Changing an antibody Fv against a Stenotrophomonas DUF2635 domain-containing protein

The target sequence: MNTAFLVPRKGLTVLQPRSAKNPTPVPLPAEGATVPLTSYWRRRLAVGDVVHSPPPKAAKTTITDKTGE

The starting Fv: VH: QVQLQQSAAELARPGASVKMSCKASGYTFTNYDMHWIKQRPGQGLEWIGYIYPEDGHTEYNQKFRDKTTLTADKSSSTAYMQLSSLTSEDSAVYYCARTQLPSNSFDYWGQGTLVTVSA VL: QAVVTQESALTTSPGETVTLTCRSSTGAITTGDYVNWVQEKPDHLFTGLIGGTSNRVPGVPARFSGSLIGDKAALTITGAQTEDEAIYFCALEWGSGWVFGGGTKLTVL

Computed backbone of the complex, before any changes:
Amino acid sequence: MNTAFLVPRKGLTVLQPRSAKNPTPVPLPAEGATVPLTSYWRRRLAVGDVVHSPPPKAAKTTITDKTGE
Amino acid sequence: QVQLQQSAAELARPGASVKMSCKASGYTFTNYDMHWIKQRPGQGLEWIGYIYPEDGHTEYNQKFRDKTTLTADKSSSTAYMQLSSLTSEDSAVYYCARTQLPSNSFDYWGQGTLVTVSA
Amino acid sequence: QAVVTQESALTTSPGETVTLTCRSSTGAITTGDYVNWVQEKPDHLFTGLIGGTSNRVPGVPARFSGSLIGDKAALTITGAQTEDEAIYFCALEWGSGWVFGGGTKLTVL
Repeated sequence: MNTAFLVPRKGLTVLQPRSAKNPTPVPLPAEGATVPLTSYWRRRLAVGDVVHSPPPKAAKTTITDKTGE
Repeated sequence: QVQLQQSAAELARPGASVKMSCKASGYTFTNYDMHWIKQRPGQGLEWIGYIYPEDGHTEYNQKFRDKTTLTADKSSSTAYMQLSSLTSEDSAVYYCARTQLPSNSFDYWGQGTLVTVSA
Repeated sequence: QAVVTQESALTTSPGETVTLTCRSSTGAITTGDYVNWVQEKPDHLFTGLIGGTSNRVPGVPARFSGSLIGDKAALTITGAQTEDEAIYFCALEWGSGWVFGGGTKLTVL
């Protein structure tokens, strides 16, 4: 199964598809989620409602907070 | 000029398998989802599943997941559906239809393949 | 499991405006949903009319339009013609796939 990590375009609420498991649709998290590359999500990509993003790292690092190199 | 040409009618026995084809022309085969839809007399339309030929991704109606296998051959621009363990309930006309992005409209349909399952 | 419901039959006359509806058992059809409209003419001739609830397929006559009306999706034929006599199916995107309605037989007298 092909998947992608997708985030909503800044400032946009993007709903997840309606289904038996999800009859009242909930938003895709603002920080993103891994989703299957279904027709629904390919459509969201094609219209620019979502974009590809690198998945979050498993560990948090303080390196990104350091003050210089 | 978009055409979806489906294979000839099938006559099969219960318990057998059949594999039908849908040959696409007049457009870039890998850019569109190919759907399969079942029509039994008096019972309307049932969506079976689709394949995205670019990457081979498939999605199935849960009712048909154990019944059907969807494949595609990019080099011949042909989609296939295999039906297994046939019963009389599988006697129907089967259509291929494509969808286009971003609207996901079922804009073009094949002419249908009749499957008849009888002893 | 969604069930999609359409009028079984409607009758109109040439030049009249007729509206076909498409209802979901799971609740209102909204702007977050996707609906297709498809025409079936004699001997299993299927063609797409509308996708994405309101987007006309290129080449489809302008008299066909798709919309949301109340809790339902609708196909409106403005100025119906005799060649519009057909069966019209809606399909609602559900889960990773589609659920078809039972179809509306439109008669144009």

The site centres on a target helix bearing S39, Y40, R42, R43 and R44, and a loop around R18. Antibody residues are always marked heavy or light, while unmarked residues belong to the target; numbering is sequential along each chain. All complexes here are computer models, and every outcome is a prediction drawn from them, not a measurement.

At the start, heavy D33 forms a salt bridge with R42, light E93 with R43, and light D33 with R18. Heavy Y50, heavy Y52 and light Y34 lie against the helix, and light W94 against the loop. Each mutant is made from, and compared with, the best design so far, called the parent sequence.

1. What does light Y34V do? Predicted binding is essentially unchanged, and the parent sequence stays. In CDR-L1, the tyrosine rests against R43 and R44 and hydrogen-bonds to R44, whereas valine only grazes R43. Heavy H57 meanwhile picks up contact with L37. Either the tyrosine contributes little here, or the new contact offsets its loss.

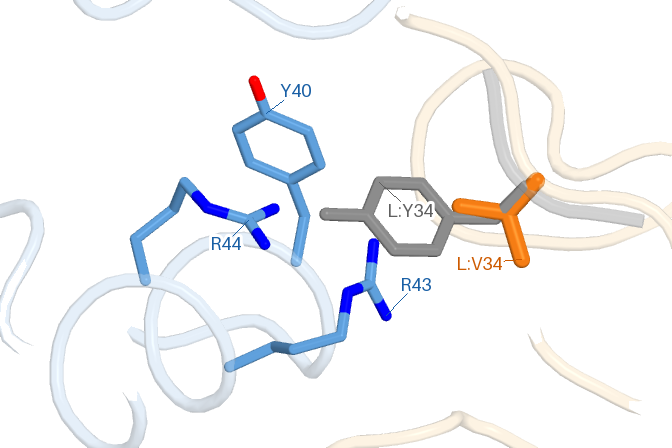
Light Y34V beside Y40, R43 and R44, with the old side chain in gray, the new one in orange and target residues in blue. In every panel, a dashed line is a polar contact in that particular model; the discussion ignores those that don't recur across predictions.

2. How do light A28T, light D33S and light E93D fare together? Computed binding goes down sharply. In the parent sequence, the light A28 backbone hydrogen-bonds to R18, light D33 pairs with R18, and light E93 in CDR-L3 pairs with R43. The mutant cannot be placed reliably on the target, so its contacts are unknown. Removing one acid and shortening another is a plausible cause, and the changes are dropped.

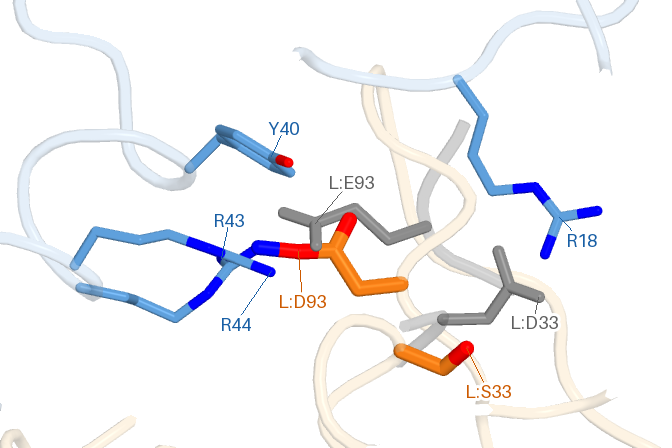
Light E93D and light D33S, shown with R18, Y40, R43 and R44.

3. What follows from heavy H57Q with heavy T99L? The mutant outperforms in silico and becomes the parent sequence. In CDR-H2, histidine only brushes the target, while glutamine lies against M1 and hydrogen-bonds to R42. In CDR-H3, threonine has no lasting contact, while leucine reaches R43, whose hydrocarbon stem can suit a nonpolar neighbour. Light Y34 also meets Y40. These gains apparently outweigh lost packing of heavy E59 with T38, heavy L101 with R42 and heavy P102 with V47, though neither change can be credited alone.

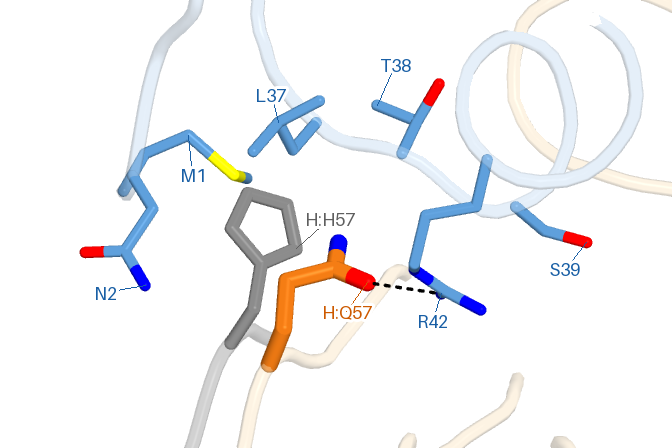
Heavy H57Q among M1, N2, L37, T38, S39 and R42.

4. What is the effect of light S96G? Predicted binding is improved, and the change is carried forward. This CDR-L3 serine hardly reaches T38, and glycine makes no consistent contact, although heavy L101 gains one with A46. The local contacts do not explain the result; glycine's flexibility may help the loop settle.

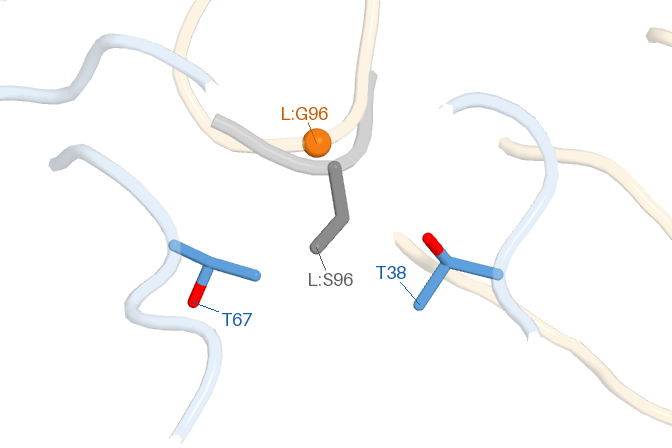
Light S96G, with T38 and T67 drawn.

5. Does heavy L99I make a difference? Computed binding stays about level, so leucine remains. Both side chains sit against R43 from CDR-H3, which suggests that a nonpolar residue of this size fits wherever it branches.

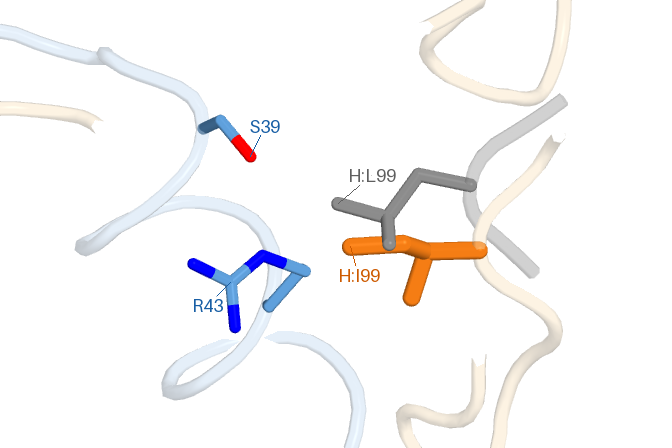
Heavy L99I next to S39 and R43.

6. What happens with heavy Y52T and heavy Q57E? The predicted effect is strongly negative, and neither CDR-H2 change is kept. Threonine scarcely reaches R42, where the tyrosine ring rests. Glutamate trades glutamine's contacts for a salt bridge to R42, packing with T38 and a hydrogen bond to the S39 backbone. The antibody shifts and gains light chain contacts, but heavy D33 loses its bridge to R42 and heavy Y50 its bond to S39. A new salt bridge may be worth little if it displaces an established one.

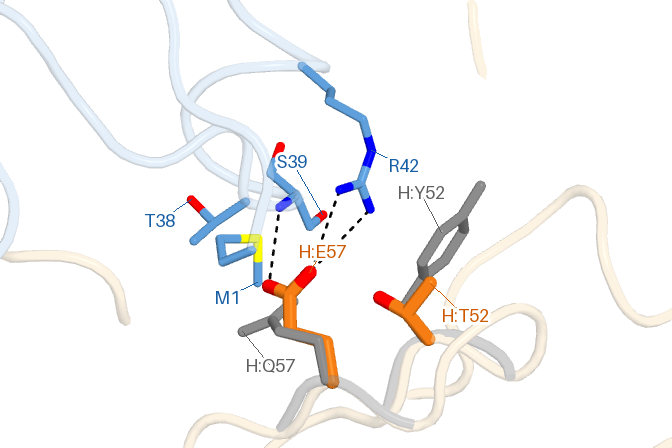
Heavy Q57E and heavy Y52T near M1, T38, S39 and R42, with the old binder laid onto the new pose.

7. How does the combination of heavy L101V, light Y34F and light G95N compare? It is expected to be a stronger binder and becomes the parent sequence. Valine keeps leucine's contact with R43 but not A46. Phenylalanine still lies against Y40 and R44, without tyrosine's hydrogen bond. In CDR-L3, asparagine retains glycine's backbone bond to R18, and adds contact with S19 and a hydrogen bond to the A20 backbone. The backbones of light T26 and light A28 now bond to R18, and light W94 reaches A20. A closer fit to this target loop is a likely explanation, but the changes are not separated.

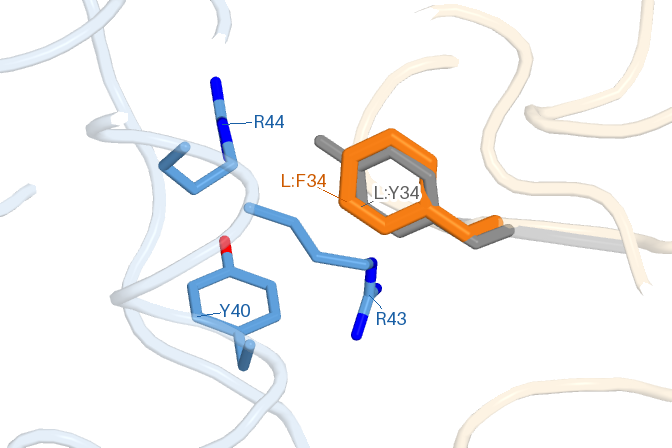
Light Y34F alongside Y40, R43 and R44.

8. What about heavy D55N? Predicted binding is about the same, and the parent sequence stands. Acid and amide alike only skim N2 from CDR-H2, so the charge seems unimportant here. The bond from light A28 to R18 disappears without evident cost.

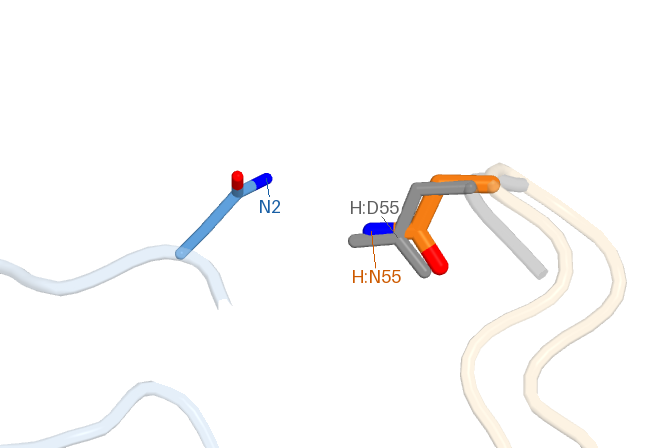
Heavy D55N, shown with N2.

9. What comes of heavy D33W, heavy Y52W and light A28G? The mutant underperforms in silico by a wide margin and is set aside. In CDR-H1, tryptophan spreads over S39, R42 and R43 but gives up aspartate's hydrogen bond to S39 and salt bridge to R42. Heavy W52 makes less contact with R42 than tyrosine does, while light G28 preserves the backbone bond to R18. Heavy D55 now pairs with R42, yet this and other new contacts do not appear to replace the original polar fit and aromatic packing.

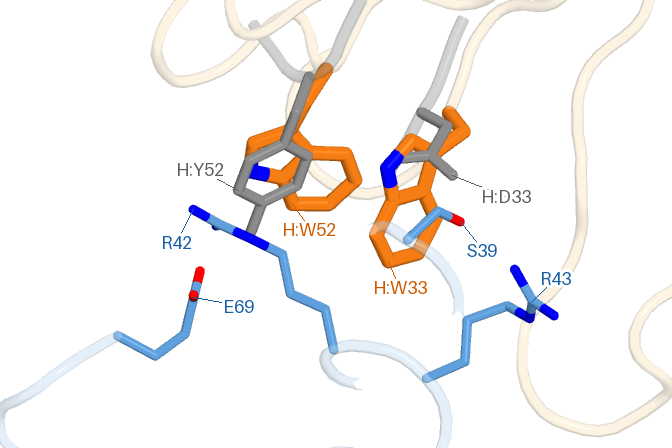
Heavy D33W and heavy Y52W with S39, R42, R43 and E69.

10. How does light E93T affect the design? Computed binding goes down steeply, so glutamate stays. It extends from CDR-L3 to lie against Y40 and form a salt bridge with R43, whereas the short, neutral threonine holds no steady contact. As a lone change, this is direct evidence that the position matters in the model, probably through both reach and charge.

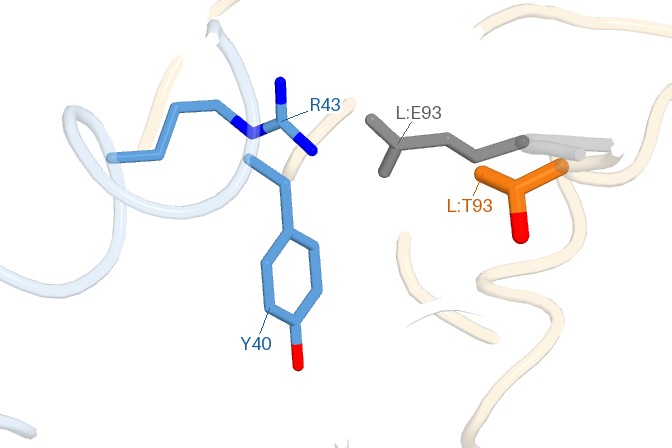
Light E93T beside Y40 and R43.

11. And heavy D33W paired with light E93I? This is expected to be a much weaker binder and is not kept. The original acids pair with R42 and R43, respectively, and neither replacement can form a salt bridge. No dependable model of the complex emerges, so blaming the lost charges is an inference, though it agrees with mutants 9 and 10.

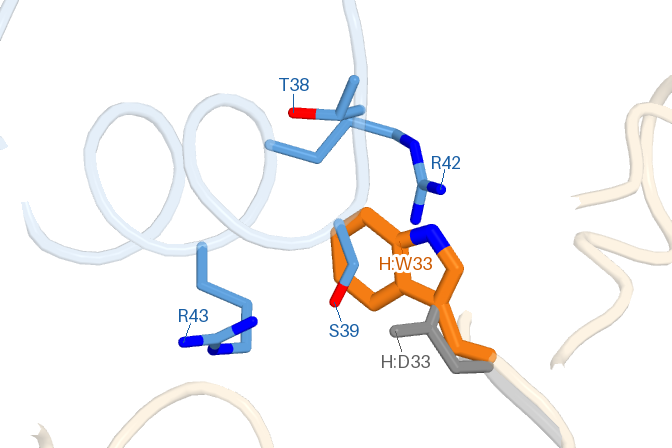
Heavy D33W near T38, S39, R42 and R43, with the mutant laid onto the earlier design's pose.

12. What do heavy N104M and light N95L bring? Predicted binding is greatly reduced, and both asparagines are retained. In CDR-H3, methionine touches R43 where asparagine hydrogen-bonds to it. Leucine lies against R18 and S19 but lacks the bonds to the R18 and A20 backbones. Light T26 and light A28 also release R18, and light W94 leaves S19. Nonpolar contact seems a poor substitute for this hydrogen-bond network, although each change's share is unknown.

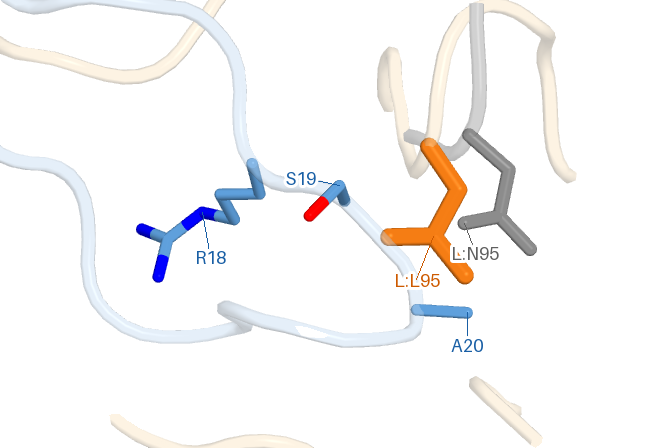
Light N95L with R18, S19 and A20.

13. Does light T26L alter the picture? The predicted effect is neutral, and threonine stays. This CDR-L1 position bonds to R18 through its backbone, which leucine also does, probably explaining the tolerance. The bond from light A28 to R18 is again lost with no clear penalty.

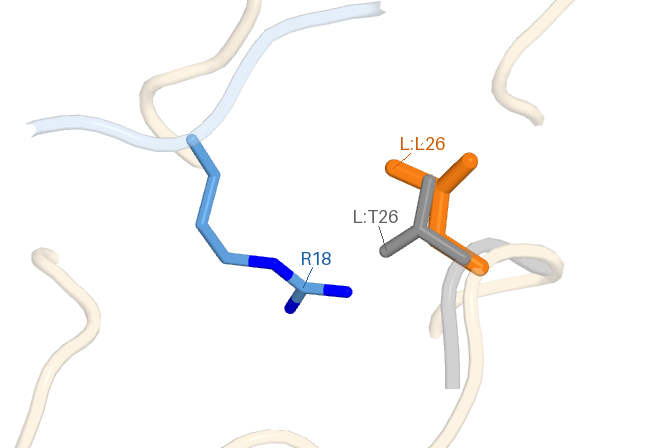
Light T26L next to R18.

14. Where do heavy Y52M and light T26Y lead? Computed binding goes down, and the parent sequence is retained. Methionine keeps tyrosine's contact with R42 and adds T38, while light Y26 leans on R18 instead of bonding to it through the backbone. Heavy Q57 gains a bond to the L37 backbone. The cost could lie in losing a flat ring beside R42, the backbone bond to R18, or both.

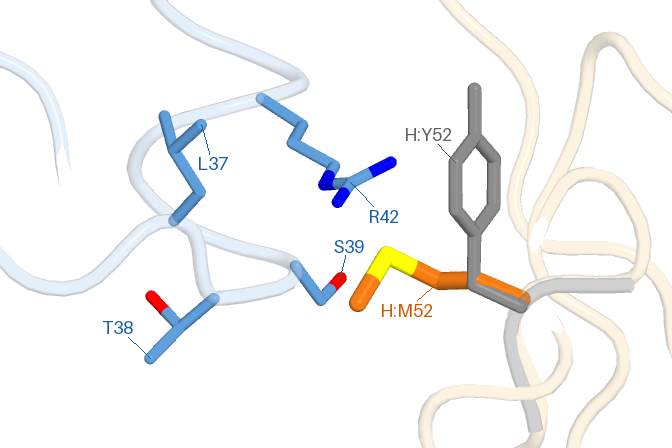
Heavy Y52M among L37, T38, S39 and R42.

15. What results from heavy Y52N, light F34N and light N95W? The mutant underperforms badly in silico and is discarded. Heavy N52 still meets R42, but light N34 loses the ring's packing with Y40 and R44 and only grazes R43. Light W95 keeps the backbone bond to R18 and covers P17, S19 and P36, but has no bond to A20. Despite new hydrogen bonds elsewhere, light W94 loses A20 and P23, perhaps crowded by its bulky neighbour. Mutant 1 cautions against blaming the loss of the light F34 ring alone.

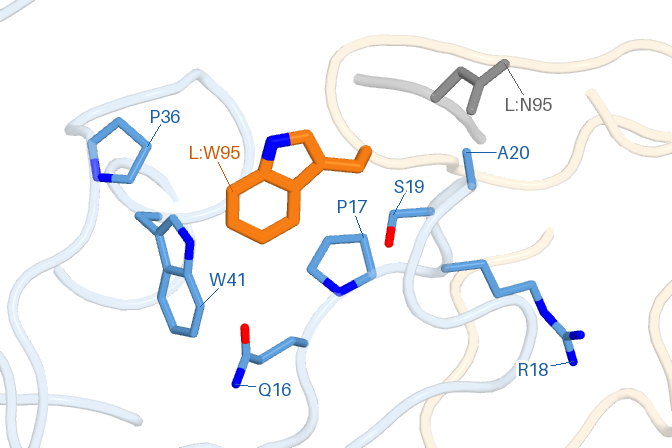
Light N95W surrounded by P17, R18, S19, A20 and P36.

16. What if heavy Q57H, light F34Y and light N95G restore those starting residues? Predicted binding is reduced, so the parent sequence stays. Histidine touches M1 but lacks glutamine's bond to R42. Glycine keeps its backbone bond to R18 but gives up S19 and A20, and light T26 and light A28 lose their bonds to R18. Tyrosine regains its bond to R44, apparently without compensating. The result supports the glutamine, phenylalanine and asparagine as a group.

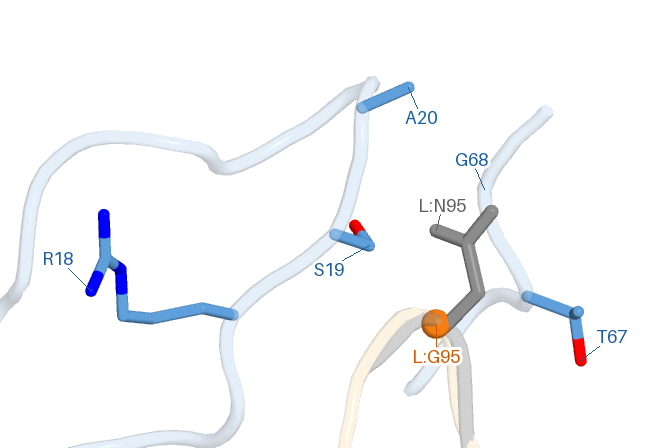
Light N95G, shown with R18, S19, A20, T67 and G68.

The best design overall is mutant 7, which is predicted to bind far better than the start and has a confidently modelled interface. It carries heavy H57Q, heavy T99L, heavy L101V, light Y34F, light G95N and light S96G.

Its sequence: VH: QVQLQQSAAELARPGASVKMSCKASGYTFTNYDMHWIKQRPGQGLEWIGYIYPEDGQTEYNQKFRDKTTLTADKSSSTAYMQLSSLTSEDSAVYYCARLQVPSNSFDYWGQGTLVTVSA VL: QAVVTQESALTTSPGETVTLTCRSSTGAITTGDFVNWVQEKPDHLFTGLIGGTSNRVPGVPARFSGSLIGDKAALTITGAQTEDEAIYFCALEWNGGWVFGGGTKLTVL

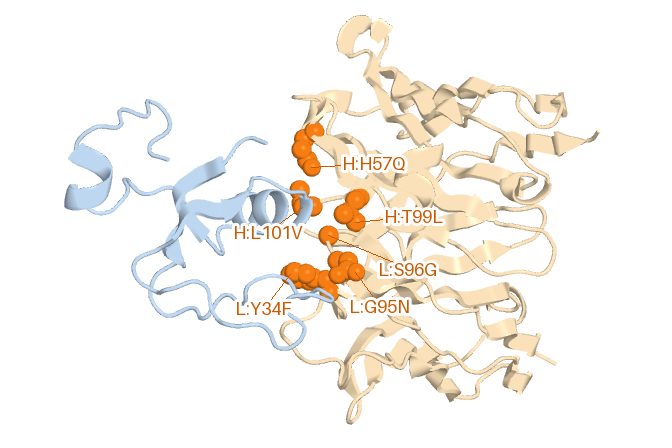
The whole final complex, with the target in pale blue, the binder in pale orange and the side chains that differ from the start as orange spheres.

Against this target, the predictions favor well-placed acids facing the arginines: light E93 at R43, heavy D33 at R42 and light D33 at R18. The evidence is clearest for light E93, since the others are changed only in combination.

Around those salt bridges, the models favor aromatic and aliphatic packing: heavy Y50 at S39, heavy Y52 at R42, light W94 along the R18 loop, and heavy V101 with leucine or isoleucine at heavy position 99 beside R43. Neutral amides supply hydrogen bonds, from heavy Q57 to R42, heavy N104 to R43 and light N95 to the A20 backbone. Glycine is preferred to serine at light position 96. There is some latitude at heavy position 55 and light positions 26 and 34.

The predictions argue against removing or shortening the paired acids, exchanging the bonding asparagines for large nonpolar residues, and replacing heavy Y52, although every mutant that replaces it also carries other changes. In these models, extra contact does not make up for disturbing the polar network around R18, R42 and R43.